Reshaping a minibinder against a DUF2272 protein

The target is a DUF2272 domain-containing protein from Alphaproteobacteria: MTIFTEKLAQICLAEYARWDNGAGRETQGNINNLTGRTVQGGIRPAWSSAFVSFCIRKAGAGTKFKYSQAHCHYIDAAMKASAGTNAGYGYRAMKPAAYTPKVGDIICGGREYAKTYDYDQAKMIYQADSFYPSHGDIVIEVTTTHAITIGGNIIHNVDRKKLSLDGNGRLLPRKDGSKSYPWIAVLACEI

The starting design is a three-helix minibinder of 65 residues: MIFTESERKKYAKKFAKAFATSESFGEVFKAFKALKKIFASKGSPEDWDMLMELVEEYLDDDDDR

At the site, the binder's second helix meets an aromatic patch formed by target Trp19, Trp47, Phe51 and Phe54. Its first helix and the following loop lie by target Arg57 and Lys58, while its third helix runs from target Ile43 to the stretch between Lys66 and His73. Structures and outcomes here are computed rather than measured, so read every effect on binding as a prediction. All swaps are in the binder, and each mutant is built on and compared with the incumbent, the best design so far.

What happens with D62M/D63H, near the end of helix 3? Binder Asp62 only grazes target Thr63, and Asp63 has no lasting partner. The mutant scores below the incumbent and is dropped. Neither new residue engages the target, and binder Glu56 and Leu59 each lose a hydrogen bond, which suggests an indirect disturbance along the helix.

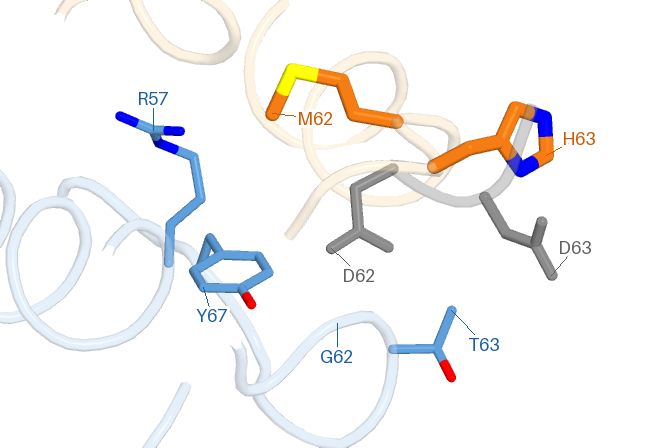
D62M/D63H near target Arg57, Thr63 and Tyr67, with old side chains gray, new ones orange and target residues blue. Each close-up shows one of several predicted models, with close polar atoms joined by dashes; some don't hold up in repeat predictions, and the text doesn't count them.

How does E23R/F25Y fare? Binder Glu23, in the loop, forms a salt bridge with target Lys58, while Phe25, on helix 2, nestles against target Trp47, Ala50, Phe51 and Phe54. The predicted effect is strongly negative, and no reliable pose emerges. Charge repulsion or a hydroxyl forced into a greasy pocket could be responsible.

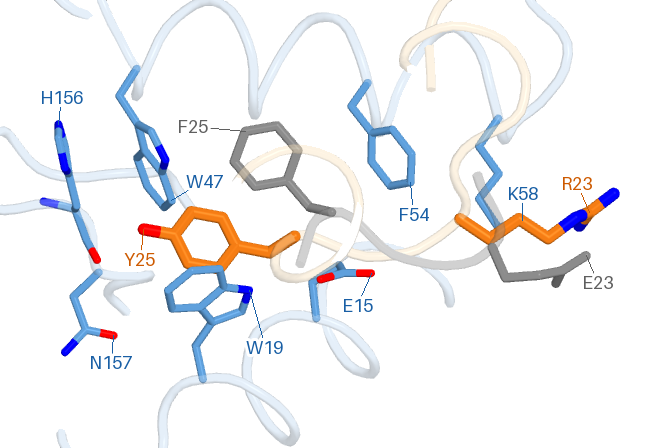
E23R/F25Y overlaid on the incumbent's pose, near target Trp19, Trp47, Phe54 and Lys58.

What about F19G/D60L? Binder Phe19, on helix 1, rests on target Ser53, Phe54 and Arg57. Binder Asp60, on helix 3, pairs with target Lys66 and hydrogen-bonds to the Tyr67 backbone. This mutant underperforms badly in silico and cannot be placed with confidence. Glycine may loosen the helix and leucine cannot make aspartate's polar bonds, but the effects are inseparable.

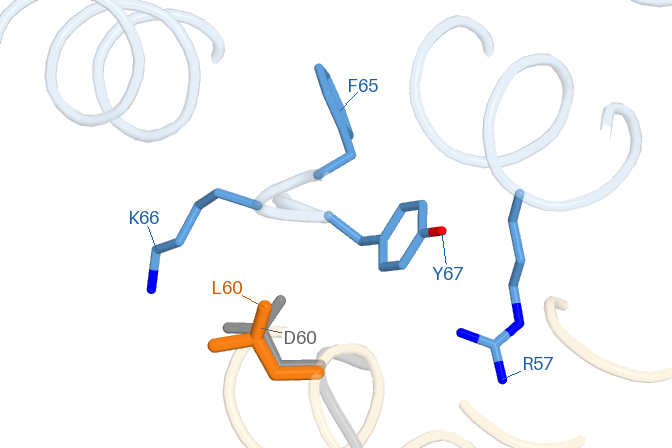
D60L beside target Arg57, Phe65, Lys66 and Tyr67.

Where does S22R/D60E land? It lengthens that same aspartate and replaces binder Ser22, a loop residue brushing target Phe54 and Lys58. It scores far below the incumbent, with no dependable pose. The new arginine may be unwelcome near target Arg57 and Lys58, or the longer acid may fit poorly.

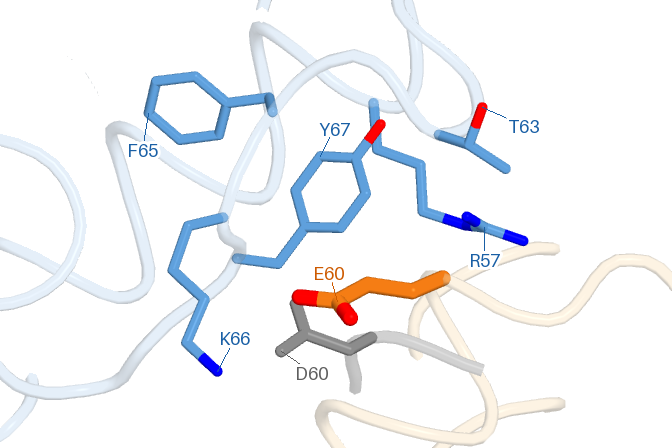
D60E beside target Thr63, Lys66 and Tyr67.

What follows from W48Y/E56R, both on helix 3? Binder Trp48 leans on target Ile43, and binder Glu56 forms a salt bridge with target Lys66 and hydrogen bonds with Ser68, His73 and the Gln69 backbone. The pair is computed to be highly unfavorable, so the starting design stays. The pose is uncertain, but reversing a charge within that polar network is a plausible cause.

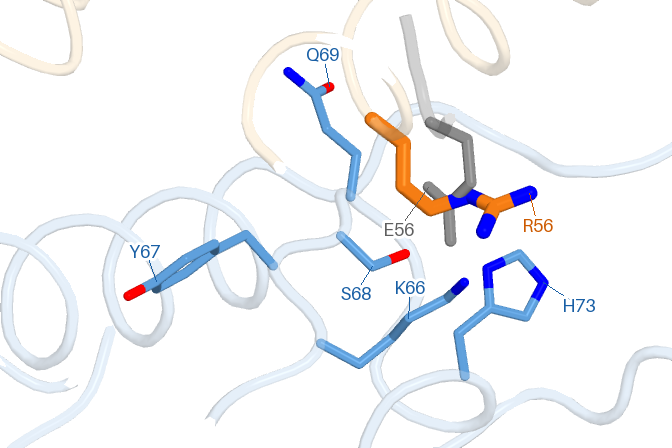
E56R among target Lys66, Ser68, Gln69 and His73.

How does S24T/F32L/K36A compare? Binder Ser24, in the loop, touches target Arg18. On helix 2, Phe32 skims target Pro45 and Gln69, and binder Lys36 holds no steady contact. The mutant outperforms the start in silico and becomes the incumbent. The pose shifts: Thr24 stays on target Arg18, Leu32 settles against target Pro45 and Trp47, and Ala36 just reaches target Ile43 and Pro45. Smaller side chains may let helix 2 seat better.

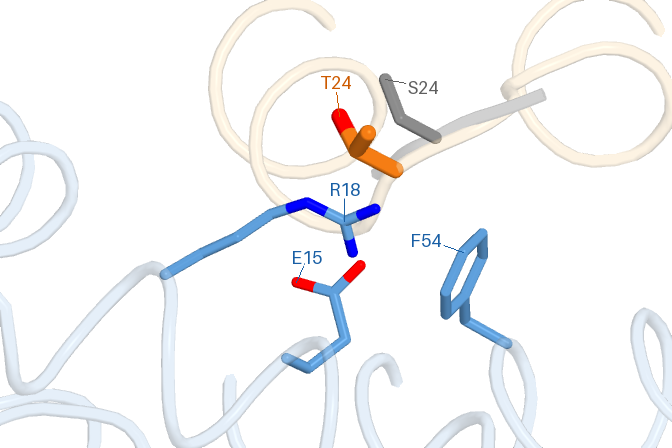
S24T near target Glu15, Arg18 and Phe54.

What does F15Q/S22E/F25W do? Binder Phe15, on helix 1, grazes target Gln69, Ser22 grazes target Phe54, and Phe25 fills the target's aromatic pocket. The predicted effect is sharply negative, with no trustworthy pose to inspect. Tryptophan may be too bulky for the pocket, though the other swaps could contribute.

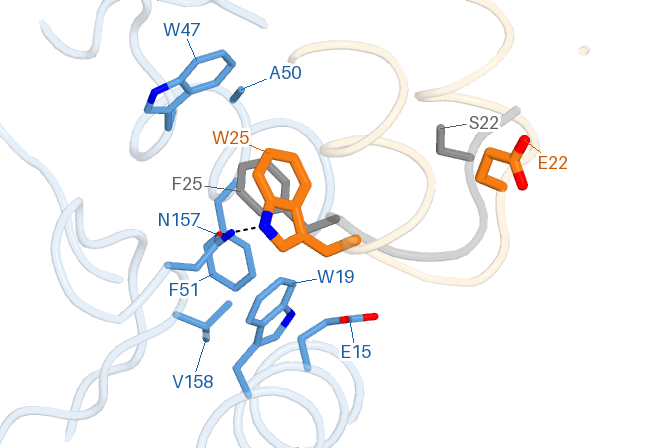
S22E/F25W with target Glu15, Trp19, Trp47 and Phe51.

And A20L/K33T? Binder Ala20, on helix 1, scarcely meets target Arg57, while Lys33, on helix 2, lies against target Trp47. This pair is computed to be favorable and is carried forward. Leu20 hydrogen-bonds through its backbone to target Arg57, and Thr33 contacts target Leu34. Since that bond does not use the leucine side chain, the benefit may come from a subtle change in seating.

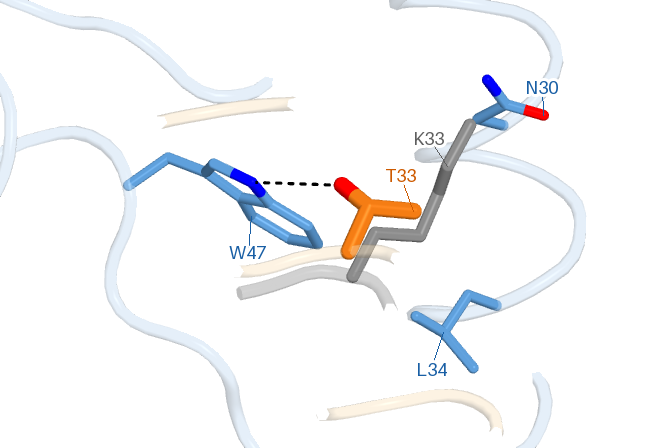
K33T near target Asn30, Leu34 and Trp47.

Which way does L32A/F39I/D60M go? Binder Leu32 sits on target Pro45, Trp47 and Gln69, Phe39 on helix 2 brushes target Ile43, and Asp60 pairs with target Lys66. The mutant scores below the incumbent and is set aside. Ile39 rests on target Ile43 and Met60 spreads over target Thr63, Phe65, Lys66 and Tyr67, but Ala32 loses touch. Giving up the leucine's packing may outweigh those gains.

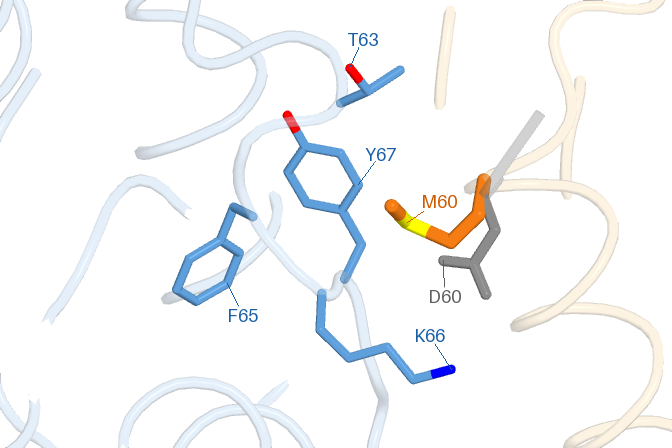
D60M with target Thr63, Phe65, Lys66 and Tyr67.

What comes of S22W/E23Y/F25I/D62S? Binder Ser22 touches target Phe54 and hydrogen-bonds to Arg57, binder Glu23 holds target Lys58, Phe25 occupies the pocket, and Asp62 skims target Thr63. In silico the mutant underperforms by a wide margin, and its placement is unresolved. Large rings in the loop and a reshaped pocket residue may disrupt neighboring contacts together.

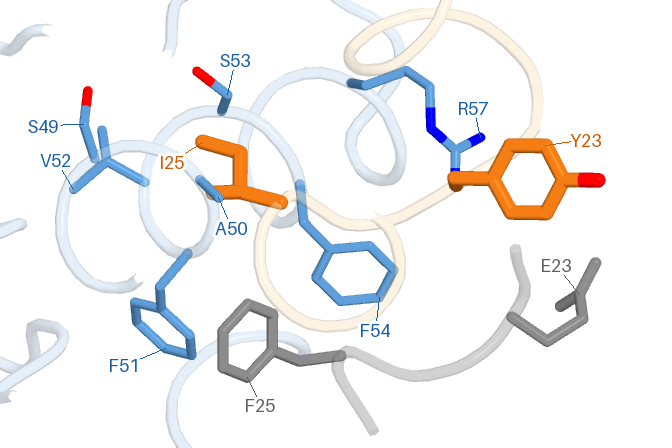
E23Y/F25I overlaid on the incumbent's pose, near target Ala50, Phe51, Phe54 and Arg57.

What does F25I/E56T bring? Besides the pocket phenylalanine, it replaces binder Glu56, partner to target Lys66, Ser68 and His73. It scores far below the incumbent. Ile25 stays in the pocket but loses target Trp47 and Ala50, and Thr56 keeps only target Ser68. Both replacements seem too short to reach all the original partners, though the cost cannot be divided between them.

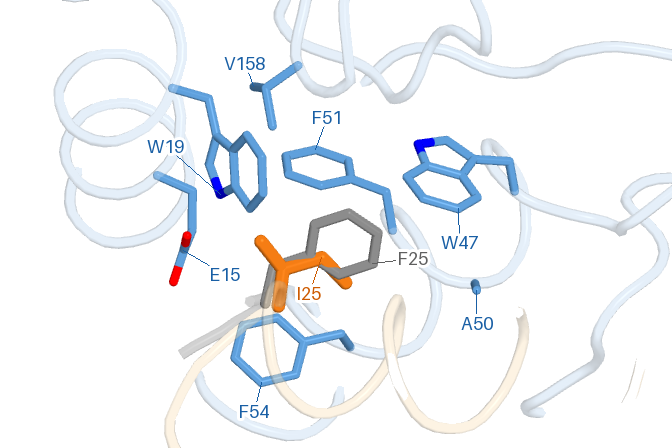
F25I among target Trp19, Trp47, Ala50, Phe51 and Phe54.

How does the design respond to V28P/A36G/A40D/D62E? On helix 2, binder Val28 contacts target Phe54 and Ala36 contacts target Pro45. Binder Ala40 and Asp62 lightly touch target Ile43 and Thr63, respectively. The combination is computed to be very unfavorable. Pro28 still meets target Phe54, but Gly36 and Glu62 have no stable partner and Asp40 makes only glancing contact. Proline and glycine probably destabilize helix 2.

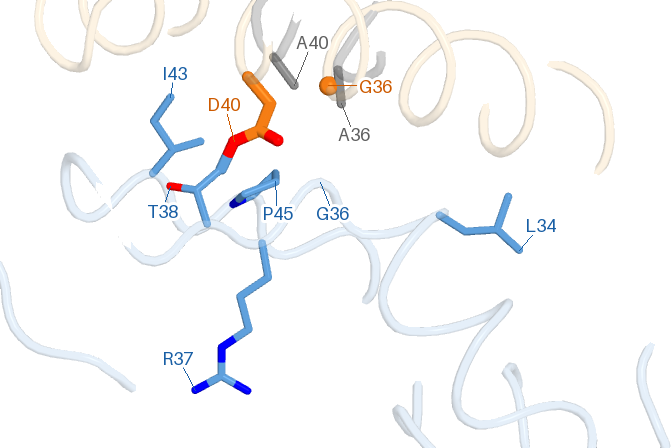
A36G/A40D near target Thr38, Ile43 and Pro45.

What is the effect of F15Y/V28T/K37R/F39V? Binder Phe15 and Phe39 graze target Gln69 and Ile43, respectively, while binder Val28 and Lys37 rest on target Phe54 and Leu34. The predicted effect is positive, making this the incumbent. Tyr15 now packs against target Gln69, and binder Val39 and Pro45 against target Ile43. That closer fit may offset the lighter contact of Thr28 and the like charges of binder Arg37 and the target's own nearby Arg37.

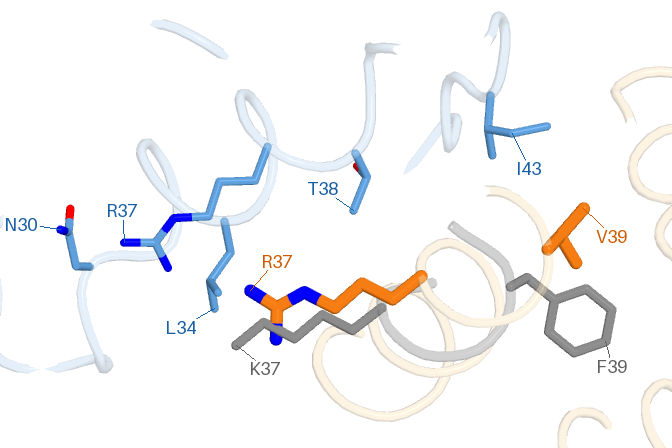
K37R/F39V near target Leu34, Arg37 and Ile43.

Where does F19A/L20K/E23Q stand? Binder Phe19 covers target Ser53, Phe54, Arg57 and Tyr67, the backbones of binder Phe19 and Leu20 bond to target Arg57, and Glu23 pairs with target Lys58. The mutant scores about level with the incumbent, which stays. Ala19 hardly reaches the target, but Lys20 lies along target Arg57 and Gln23 bonds through its backbone to target Lys58. These contacts may compensate, so neither the ring nor the salt bridge appears indispensable.

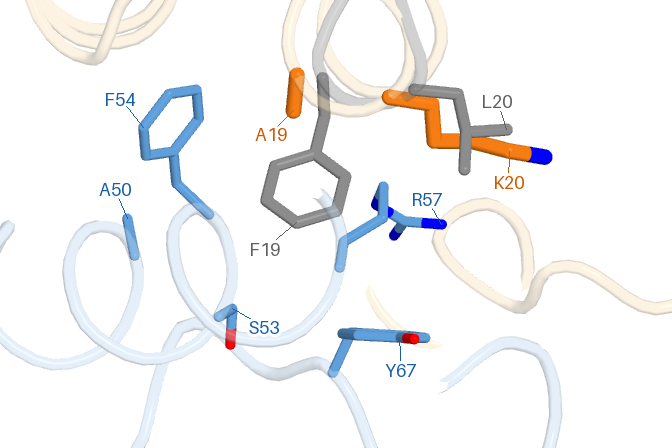
F19A/L20K beside target Ser53, Phe54, Arg57 and Tyr67.

What about F19L/T21E/L59V? Along with the same phenylalanine, it changes binder Thr21, which brushes target Arg57 from helix 1, and Leu59, which leans on target Tyr67 from helix 3. The mutant underperforms heavily in silico. Leu19 keeps target Tyr67 and its backbone bond to target Arg57, Glu21 finds no partner, and Val59 moves to target Thr63. Given that alanine was tolerated at position 19, these contacts do not readily explain so large a drop.

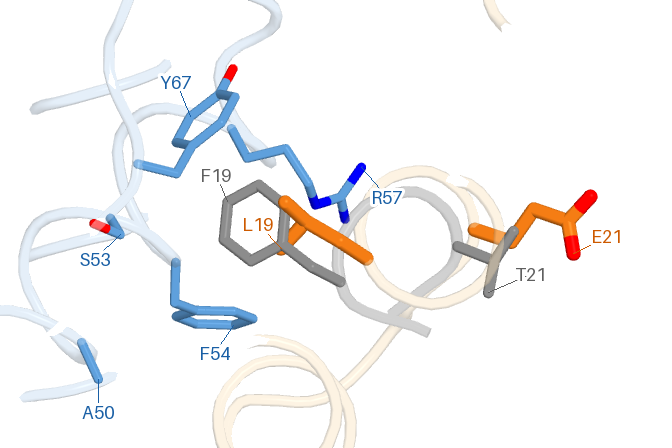
F19L/T21E beside target Ser53, Phe54, Arg57 and Tyr67.

How does L20P/E23A/L59I turn out? Binder Leu20 offers its backbone to target Arg57, Glu23 its charge to target Lys58, and Leu59 its side chain to target Tyr67. The predicted effect is strongly negative, and no convincing pose is found. Proline may distort helix 1 just where its backbone meets the target's arginine.

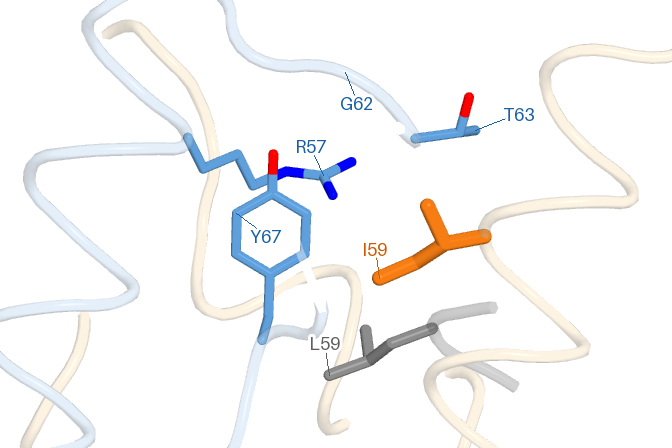
L59I near target Arg57, Thr63 and Tyr67.

What results from K14E/L59V/D60M/D63L? Binder Lys14, on helix 1, and Asp63 lack steady partners, Leu59 rests on target Tyr67, and Asp60 forms its salt bridge with target Lys66. The mutant scores above the incumbent and replaces it. Val59, Met60 and Leu63 all gather on target Tyr67, with Met60 also reaching target Thr63, while Glu14 remains unengaged. A hydrophobic cluster seems to repay the lost salt bridge. L59V and D60M each appeared in a rejected mutant, so the accompanying swaps matter.

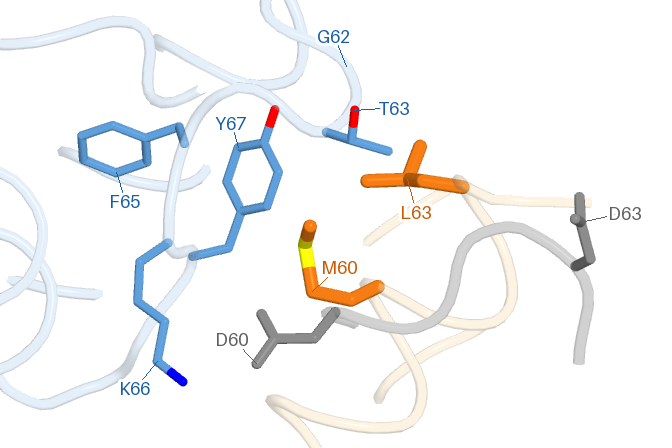
D60M/D63L near target Thr63, Lys66 and Tyr67.

What happens with Y15Q/F19E/G26I/A40Y? Binder Tyr15 now only skims target Ala50 and Gln69, and binder Phe19 covers the surface around target Phe54. On helix 2, Gly26 grazes target Glu15 and Trp19, and binder Ala40 touches target Gln40. The set is computed to be highly unfavorable, leaving no reliable pose. A partly buried charge at position 19 or crowding at 26 or 40 could account for it.

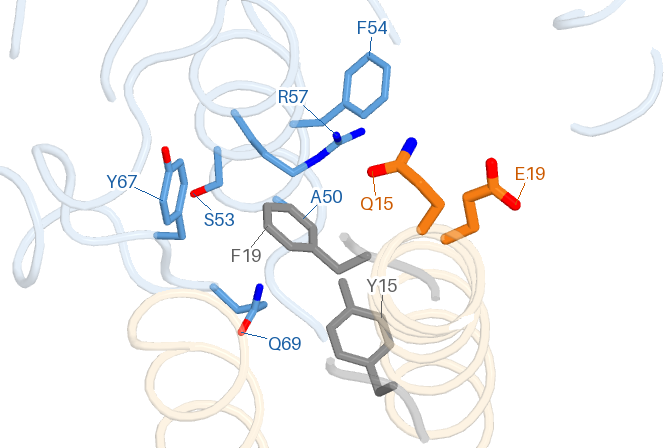
Y15Q/F19E overlaid on the incumbent's pose, near target Phe54, Arg57, Tyr67 and Gln69.

The best design overall combines S24T/F32L/K36A, A20L/K33T, F15Y/V28T/K37R/F39V and K14E/L59V/D60M/D63L. It scores far above the start, and its interface is predicted with confidence. Its sequence is: MIFTESERKKYAKEYAKAFLTSETFGETFKALTALARIVASKGSPEDWDMLMELVEEYVMDDLDR

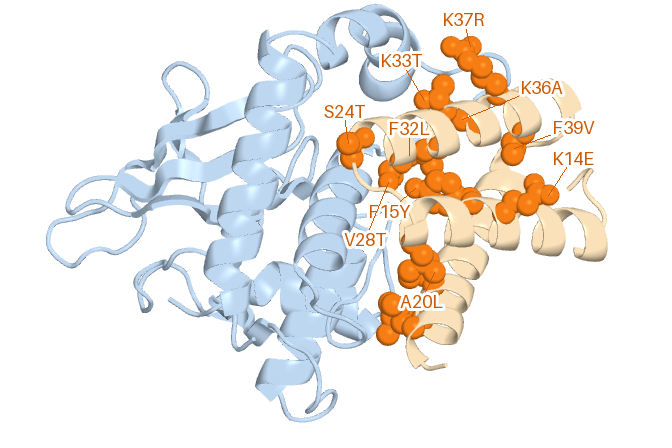
The final complex, with the target pale blue, the binder pale orange and side chains that differ from the start as orange spheres.

The predictions favor a binder with phenylalanine at position 25, in the pocket lined by target Trp19, Trp47, Phe51 and Phe54, and glutamate at 56, reaching target Lys66, Ser68 and His73. Every mutant that changes either scores far lower, although always with other swaps present. Around these, they favor hydrophobic packing: binder Phe29 and Leu32 by target Trp47, binder Ala36, Val39 and Trp48 along target Ile43 and Pro45, and nonpolar side chains at binder 59, 60 and 63 around target Tyr67.

Binder positions 19 to 23 hold target Arg57 and Lys58 largely through the backbone, so preserving that segment's shape appears to matter more than any one side chain. The modeled results argue against proline or glycine swaps in the contacting helices, arginine or large rings at binder 22 and 23, trimming Leu32 to alanine, and a shorter or positively charged residue at 56.